Target, a STAS/SEC14 domain-containing protein from Bacteria: MLEHGSFSMEINAQTLIIRCYGAWNIQTVIRMCQEYKEHVNSISDSPWACLVDFTQWELSTPEMWEHIDELNEWGNANNQKFEAVVCSLSIQKHLMEISHDVLTNVDARFFDNLTQAYEWLDEVGVYQQ
Starting binder, a 63-residue minibinder: GEAEREARRERLIGEASKRVGEVYARYQEMIKKSSSPEEKKRLHAELKRIMLQIYKELVEATQ

Backbone model:
Amino acid sequence: MLEHGSFSMEINAQTLIIRCYGAWNIQTVIRMCQEYKEHVNSISDSPWACLVDFTQWELSTPEMWEHIDELNEWGNANNQKFEAVVCSLSIQKHLMEISHDVLTNVDARFFDNLTQAYEWLDEVGVYQQ
Amino acid sequence: GEAEREARRERLIGEASKRVGEVYARYQEMIKKSSSPEEKKRLHAELKRIMLQIYKELVEATQ
């Protein structure tokens, strides 16, 4: 089955930045979860953060949220300490809020825009500039 | 046409967002008032199921 939607990932200091685009099917979700762990393995021996950029993301297959639960449990157990989320739709925000229930070791926050998210991540010492 | 499809999609997203926001707010209030860890866990699971069902309906309606 072909992927629909896309994402990009990069590391800045101790922050994984995920930029999400369009509507995702399950194949895109599976590849994202795999690449997430691959990137984080380079920084996960110390406290790290994730910035989730949903400003250009639409929706996903509903099955994504089970995969997100597993990914969040992994991050919580592997030195994740911060998560910043920027949503364009309130339904995205509420679903992310409930997905964060498993993040007992993580300070997870929502911001109105990327500038505010970057400022916070810089303030807590995991993002440069 | 395309304008009608986009307007319908925006309306459906808005309606689903309103439903999810209302359910989320109601359940968060119940969870905050509960003193039982087991009740809190049950309420979280219930909220998640309801929100995911609303989300599933939205995805199906906008395909």

The site on the target was built from helical stretches and the loops beside them. One part ran from Trp57 through Asp69 and offered a mixed surface: Leu59, Pro62 and Trp65 were greasy, while Glu58, Glu66 and Asp69 carried negative charge. The other ran from Leu89 to Asp101, with Ile91, Leu95 and Ile98 as its hydrophobic side chains and Glu97 and Asp101 as its acids.

The starting binder met this surface with two helices. On helix 1, Arg9 formed a salt bridge with target Glu58, Ile13 lay against Leu89, Ser17 hydrogen-bonded to Ser90, Val20 sat on Ile91 and His94, and Tyr24 reached Glu97. On helix 2, His44 met Asp101, Leu47 and Met51 covered the area around Ile98, and Lys48 paired with Asp69. Further along, Leu52 touched Trp65, Tyr55 filled a pocket between the two parts of the site, and Lys56, Leu58 and Val59 lay over Pro62 and Leu59. All of these structures, and every binding outcome below, came from a computer model's predictions; nothing was tested at the bench.

Step 1: Y24F

The Y24F variant, set against the starting design, was predicted to be an equivalent binder of the target. Tyr24 sat on helix 1, where it both lay against target Glu97 and hydrogen-bonded to it. Phenylalanine kept the aromatic ring but had no hydroxyl, so the hydrogen bond went. The ring still rested on Glu97 and now touched His94 as well. Elsewhere, binder Ser17 lost its hydrogen bond to Ser90. The added ring contact may have offset the lost polar ones. The starting design remained the incumbent, with Tyr24 in place.

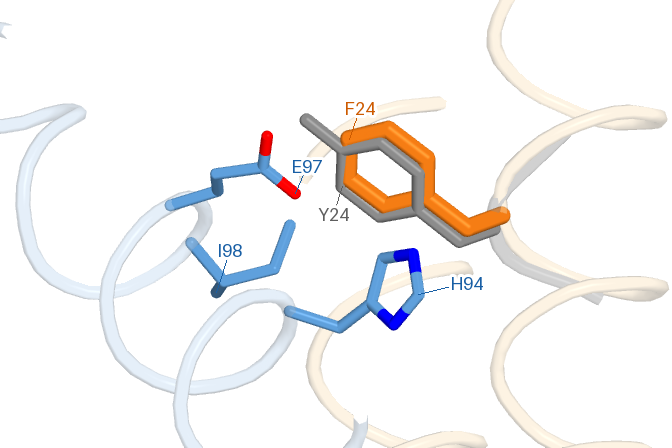
Close-up of Y24F with target residues His94, Glu97 and Ile98; the old side chain is gray, the new one orange and the target blue. Dashes in these pictures mark polar contacts in a single prediction; the discussion ignores those that don't recur across predictions.

Step 2: Y55H

For binding to the target, Y55H was predicted to be detrimental, by a clear but not large margin. Tyr55 on helix 2 was the most deeply engaged residue of the starting design. Its ring touched Leu59, Ser60, Pro62, Trp65, Ile91 and Leu95, and it hydrogen-bonded to Ser60 through both that residue's backbone and its side chain. Histidine kept the bond to the Ser60 backbone, stayed against Pro62, Trp65 and Leu95, and gained a hydrogen bond to Trp65. It lost Leu59 and Ile91, along with the bond to the Ser60 side chain. A likely reason is size: the smaller, more polar ring covered less of a largely greasy pocket. The incumbent was still the starting design.

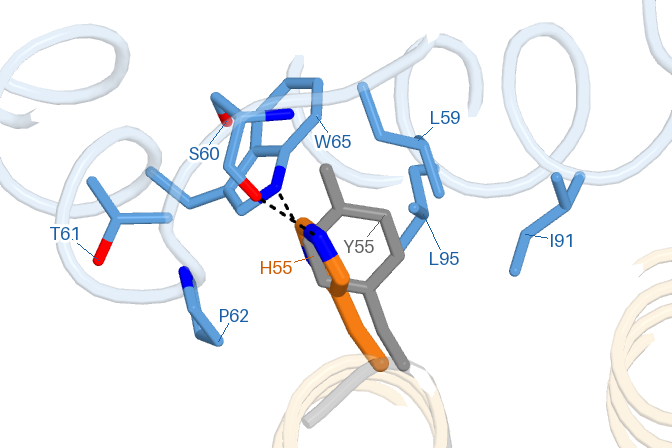
Close-up of Y55H with target residues Leu59, Ser60, Thr61, Pro62, Trp65, Ile91 and Leu95.

Step 3: S17E

Record for S17E. Predicted outcome: gain of affinity, and a clear one. Ser17, midway along helix 1, had made a single hydrogen bond to target Ser90. Glutamate, longer and negatively charged, hydrogen-bonded to the backbone of both Ser90 and Ile91 and lay against both residues. The change had costs elsewhere: Arg9 let go of Glu58, Tyr55 lost its bond to the Ser60 side chain, and Ile13 shifted from Leu89 to Leu59. The longer side chain's better reach to the target backbone probably outweighed those losses. S17E was carried forward, and the incumbent was now the starting design with Glu17.

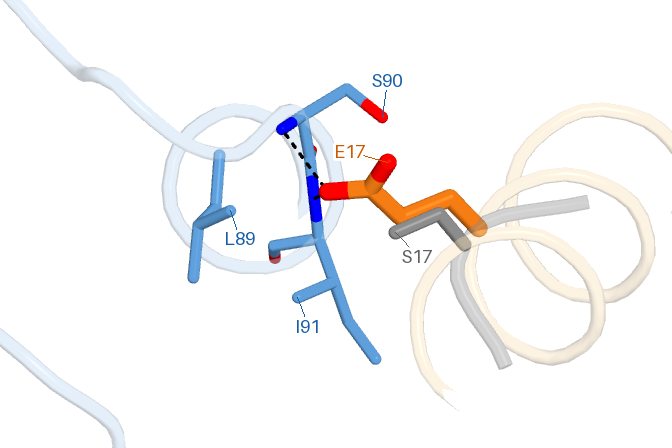
Close-up of S17E with target residues Leu89, Ser90 and Ile91.

Step 4: G21I/M51F

Here's my read on G21I/M51F: probably a large loss in predicted affinity. Gly21 sat on helix 1 close to target His94 without really engaging it, and the isoleucine that replaced it found no lasting contact. On helix 2, Phe51 touched the same target residues as Met51 had: His94, Leu95 and Ile98. The damage showed nearby, where Glu17 lost both its hydrogen bond to the Ile91 backbone and its contact with the Ile91 side chain. Both new side chains were bulky, and crowding between the helices and the target is a plausible cause. With the two mutations made together, neither could be blamed on this evidence. The incumbent kept Gly21 and Met51.

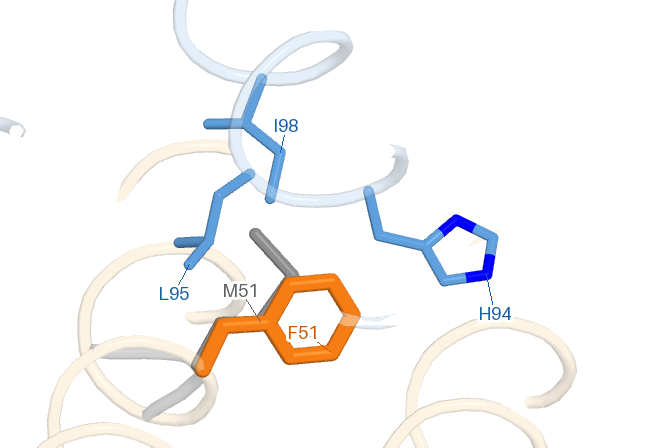
Close-up of M51F, from the G21I/M51F pair, with target residues His94, Leu95 and Ile98.

Step 5: G21K

Our calculations indicated that G21K strongly disfavored complex formation with the target. Here position 21 was changed alone. Lysine came near Ser90 and His94 but settled into no firm contact with either. Meanwhile Ile13 lost Leu59 and His44 lost Ile98, although Tyr55 regained its hydrogen bond to the Ser60 side chain. Glycine has no side chain, so the likeliest problem was that a long, charged one had to be fitted in where there was little room and no partner for it. Gly21 stayed in the incumbent.

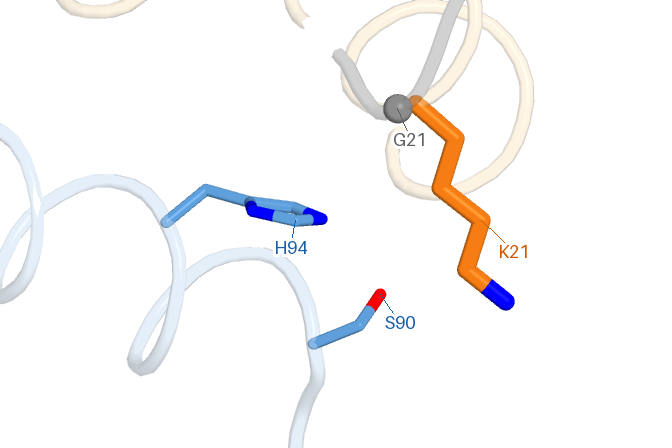
Close-up of G21K with target residues Ser90 and His94.

Step 6: L47S

The L47S variant, set against the incumbent, was predicted to be a much weaker binder of the target. Leu47 on helix 2 had lain against target Ile98, one greasy side chain on another. Serine is short and polar, and it hardly reached Ile98 at all. Arg9 recovered its salt bridge with Glu58 in this model, but that evidently did not make up the difference. The simplest inference is that this spot needed hydrophobic bulk. Leu47 was retained.

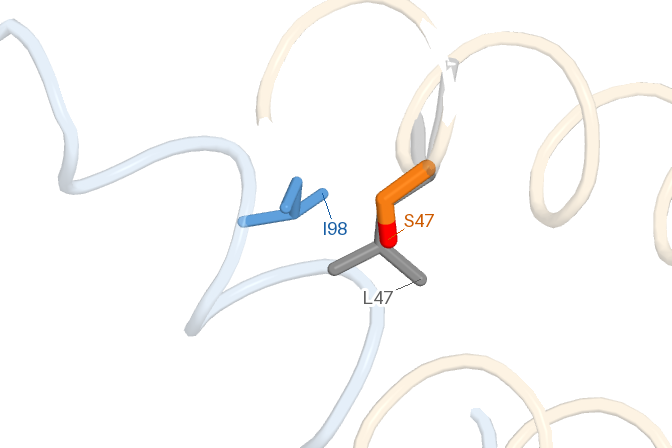
Close-up of L47S with target residue Ile98.

Step 7: V59L

For binding to the target, V59L was predicted to be strongly detrimental. This was odd on its face. Val59, near the end of helix 2, had touched only Pro62, whereas the new leucine reached the target's own Leu59, Thr61 and Pro62. Arg9 also regained Glu58, and Tyr55 regained the Ser60 side chain. Against that, Glu17 lost its hydrogen bond to the Ile91 backbone and its contact with the Ser90 side chain, and Ile13 lost Leu59. The disturbance around Glu17 may have mattered, but the contacts do not really explain so large a drop. Val59 stayed.

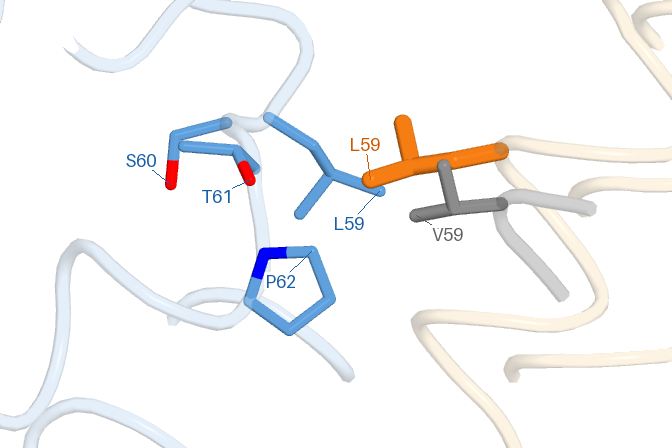
Close-up of V59L with target residues Leu59, Ser60, Thr61 and Pro62.

Step 8: M51F

Record for M51F. Predicted outcome: loss of affinity, and a large one. This was half of the earlier pair, now tried alone, and it showed that Phe51 was harmful without any help from position 21. Once more the ring touched His94, Leu95 and Ile98, just as methionine had, and once more Glu17 lost its hold on Ile91. The difference probably lay in shape and size: methionine is slim and flexible, phenylalanine wide and rigid. Whether G21I added harm of its own in the pair remained open. Met51 stayed in the incumbent.

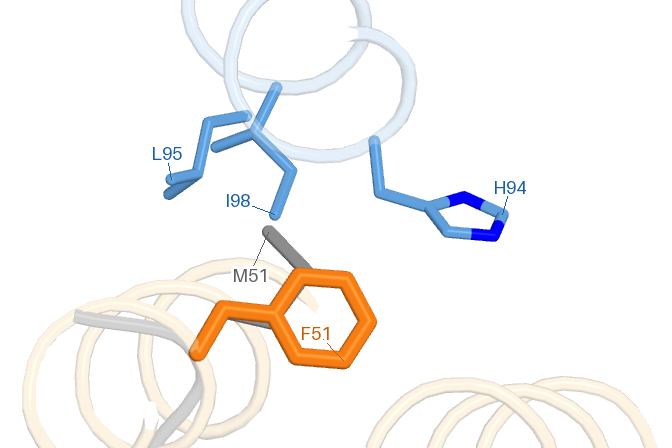
Close-up of M51F, tried alone, with target residues His94, Leu95 and Ile98.

Step 9: L52F

Here's my read on L52F: probably a large loss in predicted affinity. In the incumbent, Leu52 on helix 2 lay against target Trp65 and Leu95, and phenylalanine touched the same pair. Arg9 regained Glu58 and Tyr55 regained the Ser60 side chain, while Ile13 lost Leu59. Nothing in that list accounts for a drop of this size. The greater bulk of the ring may have been awkward to accommodate, but that is only a guess. Leu52 was kept.

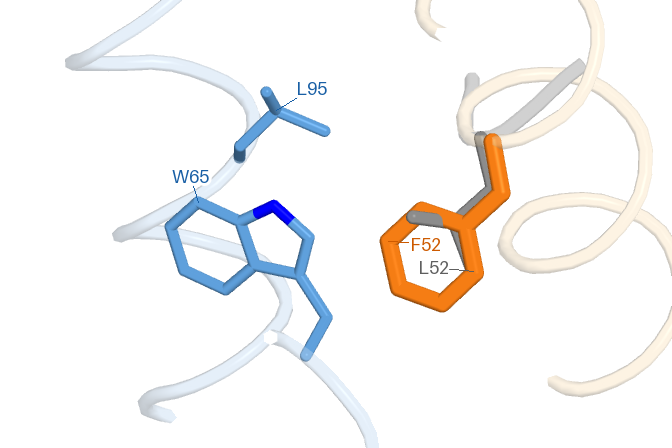
Close-up of L52F with target residues Trp65 and Leu95.

Step 10: Y55H

Our calculations indicated that Y55H strongly disfavored complex formation with the target. This was the mutation from step 2, now made in the presence of Glu17. Histidine again held the Ser60 backbone and hydrogen-bonded to Trp65, but it kept only Pro62 and Leu95 as packing partners. Leu59, Ile91 and the face of Trp65 were given up. Glu17 also lost its contact with the Ser90 side chain, and His44 lost Ile98. As before, the smaller, more polar ring seems a poor substitute for tyrosine in this pocket. The incumbent kept Tyr55.

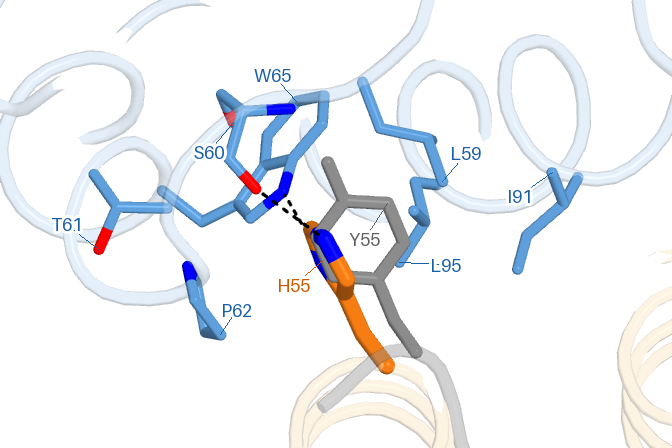
Close-up of Y55H, made alongside Glu17, with target residues Leu59, Ser60, Thr61, Pro62, Trp65, Ile91 and Leu95.

Step 11: L52R

The L52R variant, set against the incumbent, was predicted to be a clearly stronger binder of the target. Arginine gave up Leu95 but stayed against Trp65, and it added a salt bridge with target Asp69 and a hydrogen bond to Ser99. Next to it, Lys48 picked up a salt bridge with Asp101 while keeping the one with Asp69, and Arg9 paired with Glu58 again. Some contacts were lost: Ile13 to Leu59, Tyr24 to Glu97 and Met51 to Leu95. The probable reason is charge, since a positive side chain suited a patch lined with acids. L52R was carried forward, so the incumbent now held Glu17 and Arg52.

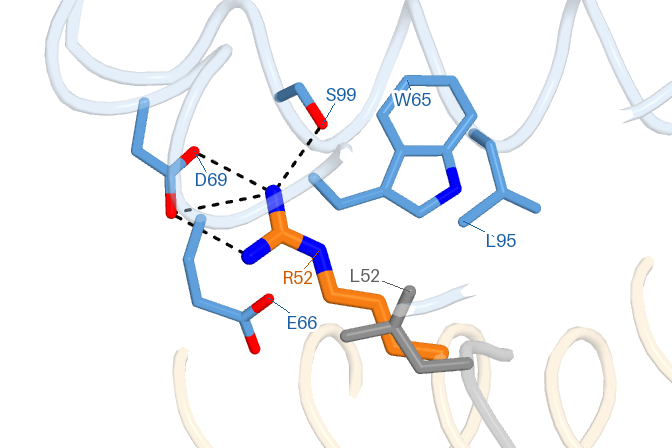
Close-up of L52R with target residues Trp65, Glu66, Asp69, Leu95 and Ser99.

Step 12: R9H/K56Q

For binding to the target, R9H/K56Q was predicted to be neutral. Arg9, early in helix 1, had its salt bridge with target Glu58, and histidine in its place made no steady contact. Lys56 on helix 2 had lain against Pro62, and glutamine did the same. The Glu58 salt bridge had come and gone through the earlier models without tracking the outcome, so its loss may have cost little. Because the mutations came together, a small loss at one could also have been hidden by a small gain at the other. The incumbent kept Arg9 and Lys56.

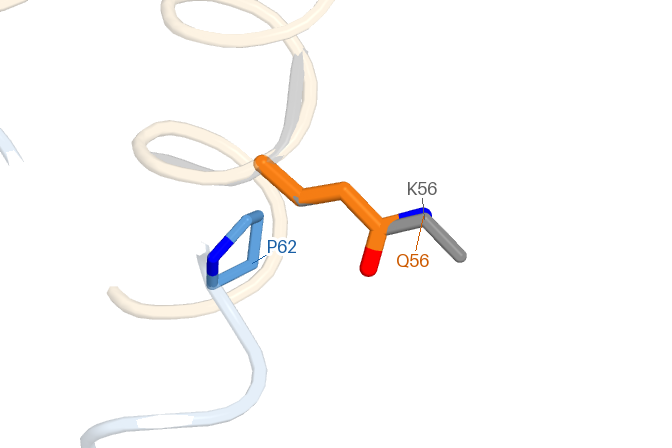
Close-up of K56Q, from the R9H/K56Q pair, with target residue Pro62.

Step 13: H44R

Record for H44R. Predicted outcome: no change in affinity. His44, at the start of the helix 2 contact surface, had touched Ile98 and Asp101 and hydrogen-bonded to the latter. Arginine might have been expected to pair with the acidic Asp101, yet it made no such contact and only came near Ile98. Lys48 kept its salt bridge with Asp101 but no longer lay against it, and Tyr55 gained a contact with Ser60. Perhaps Lys48 already met most of Asp101's need for a positive partner. His44 was retained.

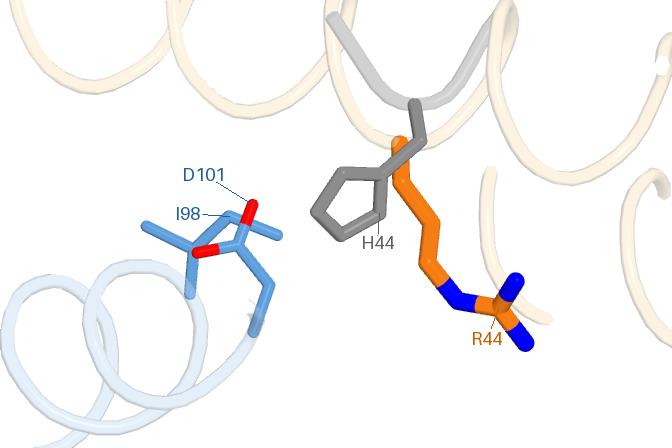
Close-up of H44R with target residues Ile98 and Asp101.

Step 14: M51L/V59I

Here's my read on M51L/V59I: probably a clear gain in predicted affinity. Leu51 kept Ile98 but lost the contact Met51 had made with His94. Ile59 held Pro62 and added the target's Leu59, which binder Leu58 no longer touched. On helix 1, Arg9 exchanged its salt bridge with Glu58 for a hydrogen bond to that residue's backbone, and Tyr24 lay against Glu97 again. Both replacements were hydrophobic and close in size to what they replaced, which probably let them fit without disturbing their neighbors. The gain belonged to the pair and could not be divided between them. Both were carried forward, giving an incumbent with Glu17, Leu51, Arg52 and Ile59.

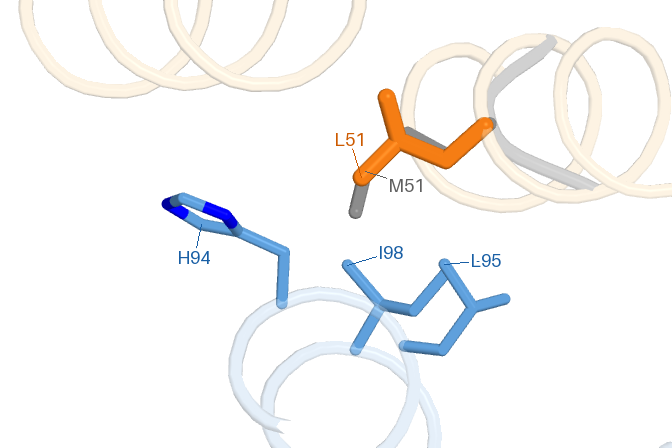
Close-up of M51L, from the M51L/V59I pair, with target residues His94, Leu95 and Ile98.

Step 15: A16F/K48W

Our calculations indicated that A16F/K48W strongly disfavored complex formation with the target. Ala16 on helix 1 was a small residue near Ile91, and Lys48 on helix 2 bridged Asp69 and Asp101 while lying along Ile98. With phenylalanine and tryptophan in their places, the model could no longer settle on how the binder sat, so there were no new contacts to read. Replacing Lys48 removed a positive charge between two acids, which may have contributed, as may the added bulk at position 16. The pair does not say which mattered more. The incumbent was unchanged.

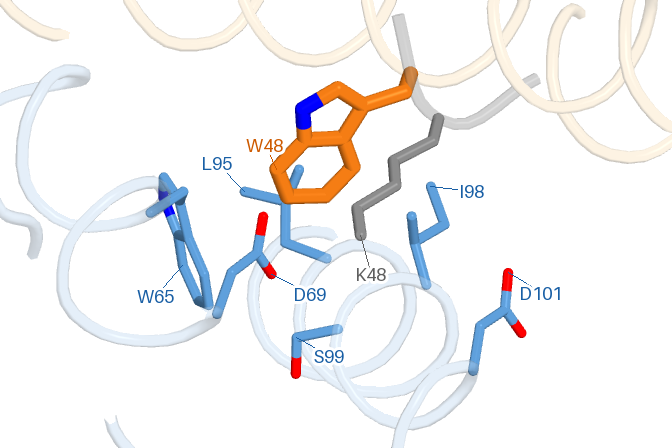
Close-up of K48W, from the A16F/K48W pair, with target residues Trp65, Asp69, Leu95, Ile98, Ser99 and Asp101.

Step 16: R52A/K56V

The R52A/K56V variant, set against the incumbent, was predicted to be a much weaker binder of the target. Arg52 had lain on Trp65, paired with Asp69 and hydrogen-bonded to Ser99, while Lys56 had rested on Pro62. Alanine and valine are uncharged and shorter, and the model again found no arrangement it could trust. Loss of the positive charge facing Asp69 is a reasonable suspect, though the two mutations were not separated. Arg52 and Lys56 stayed.

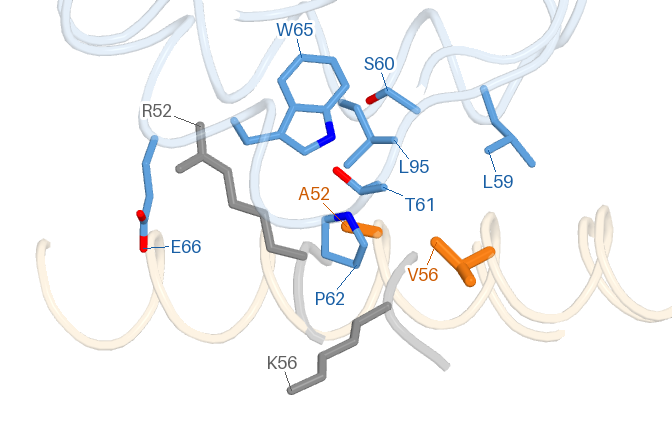
Close-up of R52A/K56V with target residues Leu59, Ser60, Thr61, Pro62, Trp65, Glu66 and Leu95.

Step 17: Y24P/R52N

For binding to the target, Y24P/R52N was predicted to be strongly detrimental. Tyr24 had touched His94 and Glu97 and hydrogen-bonded to Glu97, and Arg52 had its contacts with Trp65, Asp69 and Ser99. Once more no reliable placement emerged. Asparagine is polar but shorter and uncharged, so it could not replace the salt bridge with Asp69. Proline removed the aromatic ring at position 24, and the share of each mutation is unknown. The incumbent from step 14 stood.

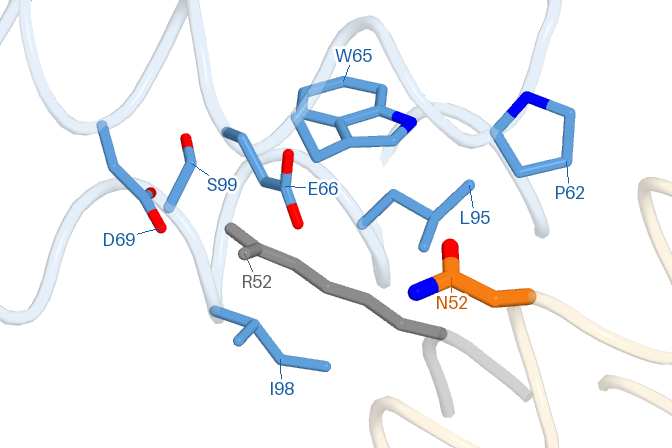
Close-up of R52N, from the Y24P/R52N pair, with target residues Pro62, Trp65, Glu66, Asp69, Leu95, Ile98 and Ser99.

What this target wants from a binder

The best design of the run carried S17E, L52R, M51L and V59I, and was predicted to bind far better than the starting one: GEAEREARRERLIGEAEKRVGEVYARYQEMIKKSSSPEEKKRLHAELKRILRQIYKELIEATQ

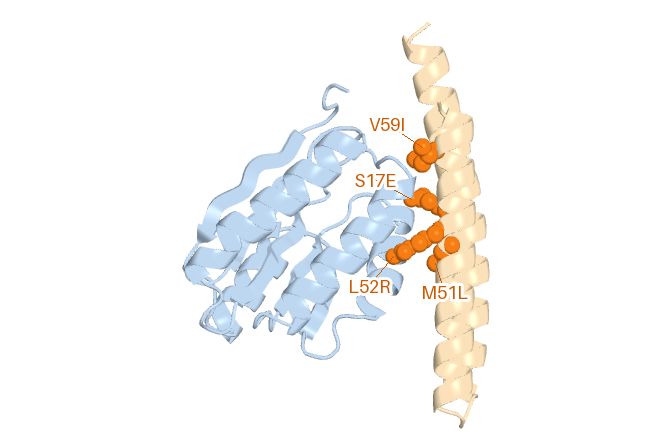
The whole final complex, with the target pale blue, the binder pale orange, and the side chains that differ from the start shown as orange spheres.

Whether it binds in reality is unknown, so what follows is what the predictions favor. On helix 1, they favor a glutamate at position 17, long enough to hydrogen-bond to the target backbone at Ser90 and Ile91. They favor leaving position 21 as glycine: lysine there was costly alone, and isoleucine was tried only beside a harmful partner. Position 24 seems to want an aromatic ring, with or without the hydroxyl, though phenylalanine was compared only in the starting design.

On helix 2, the predictions favor arginine at position 52, against Trp65 and within reach of Asp69 and Ser99. Leucine was weaker there, phenylalanine weaker still, and alanine and asparagine failed in pairs. Tyrosine belongs at position 55, since histidine lost ground both times. Position 47 wants a greasy side chain against Ile98, not a small polar one. Positions 51 and 59 did best as leucine and isoleucine together, while phenylalanine at 51 and leucine at 59 each did badly in an earlier background. Lysine at 48 sits well between Asp69 and Asp101, though its replacement was tested only alongside another change.

Position 44 tolerated arginine, and positions 9 and 56 tolerated a joint change, so those look more forgiving. The broader caution is to avoid added bulk where the helices already sit close to the target, and to avoid trading away positive charge near its acids. Matching contacts were no guarantee either: some variants touched the same target residues as before, or more, and were still predicted to bind far worse.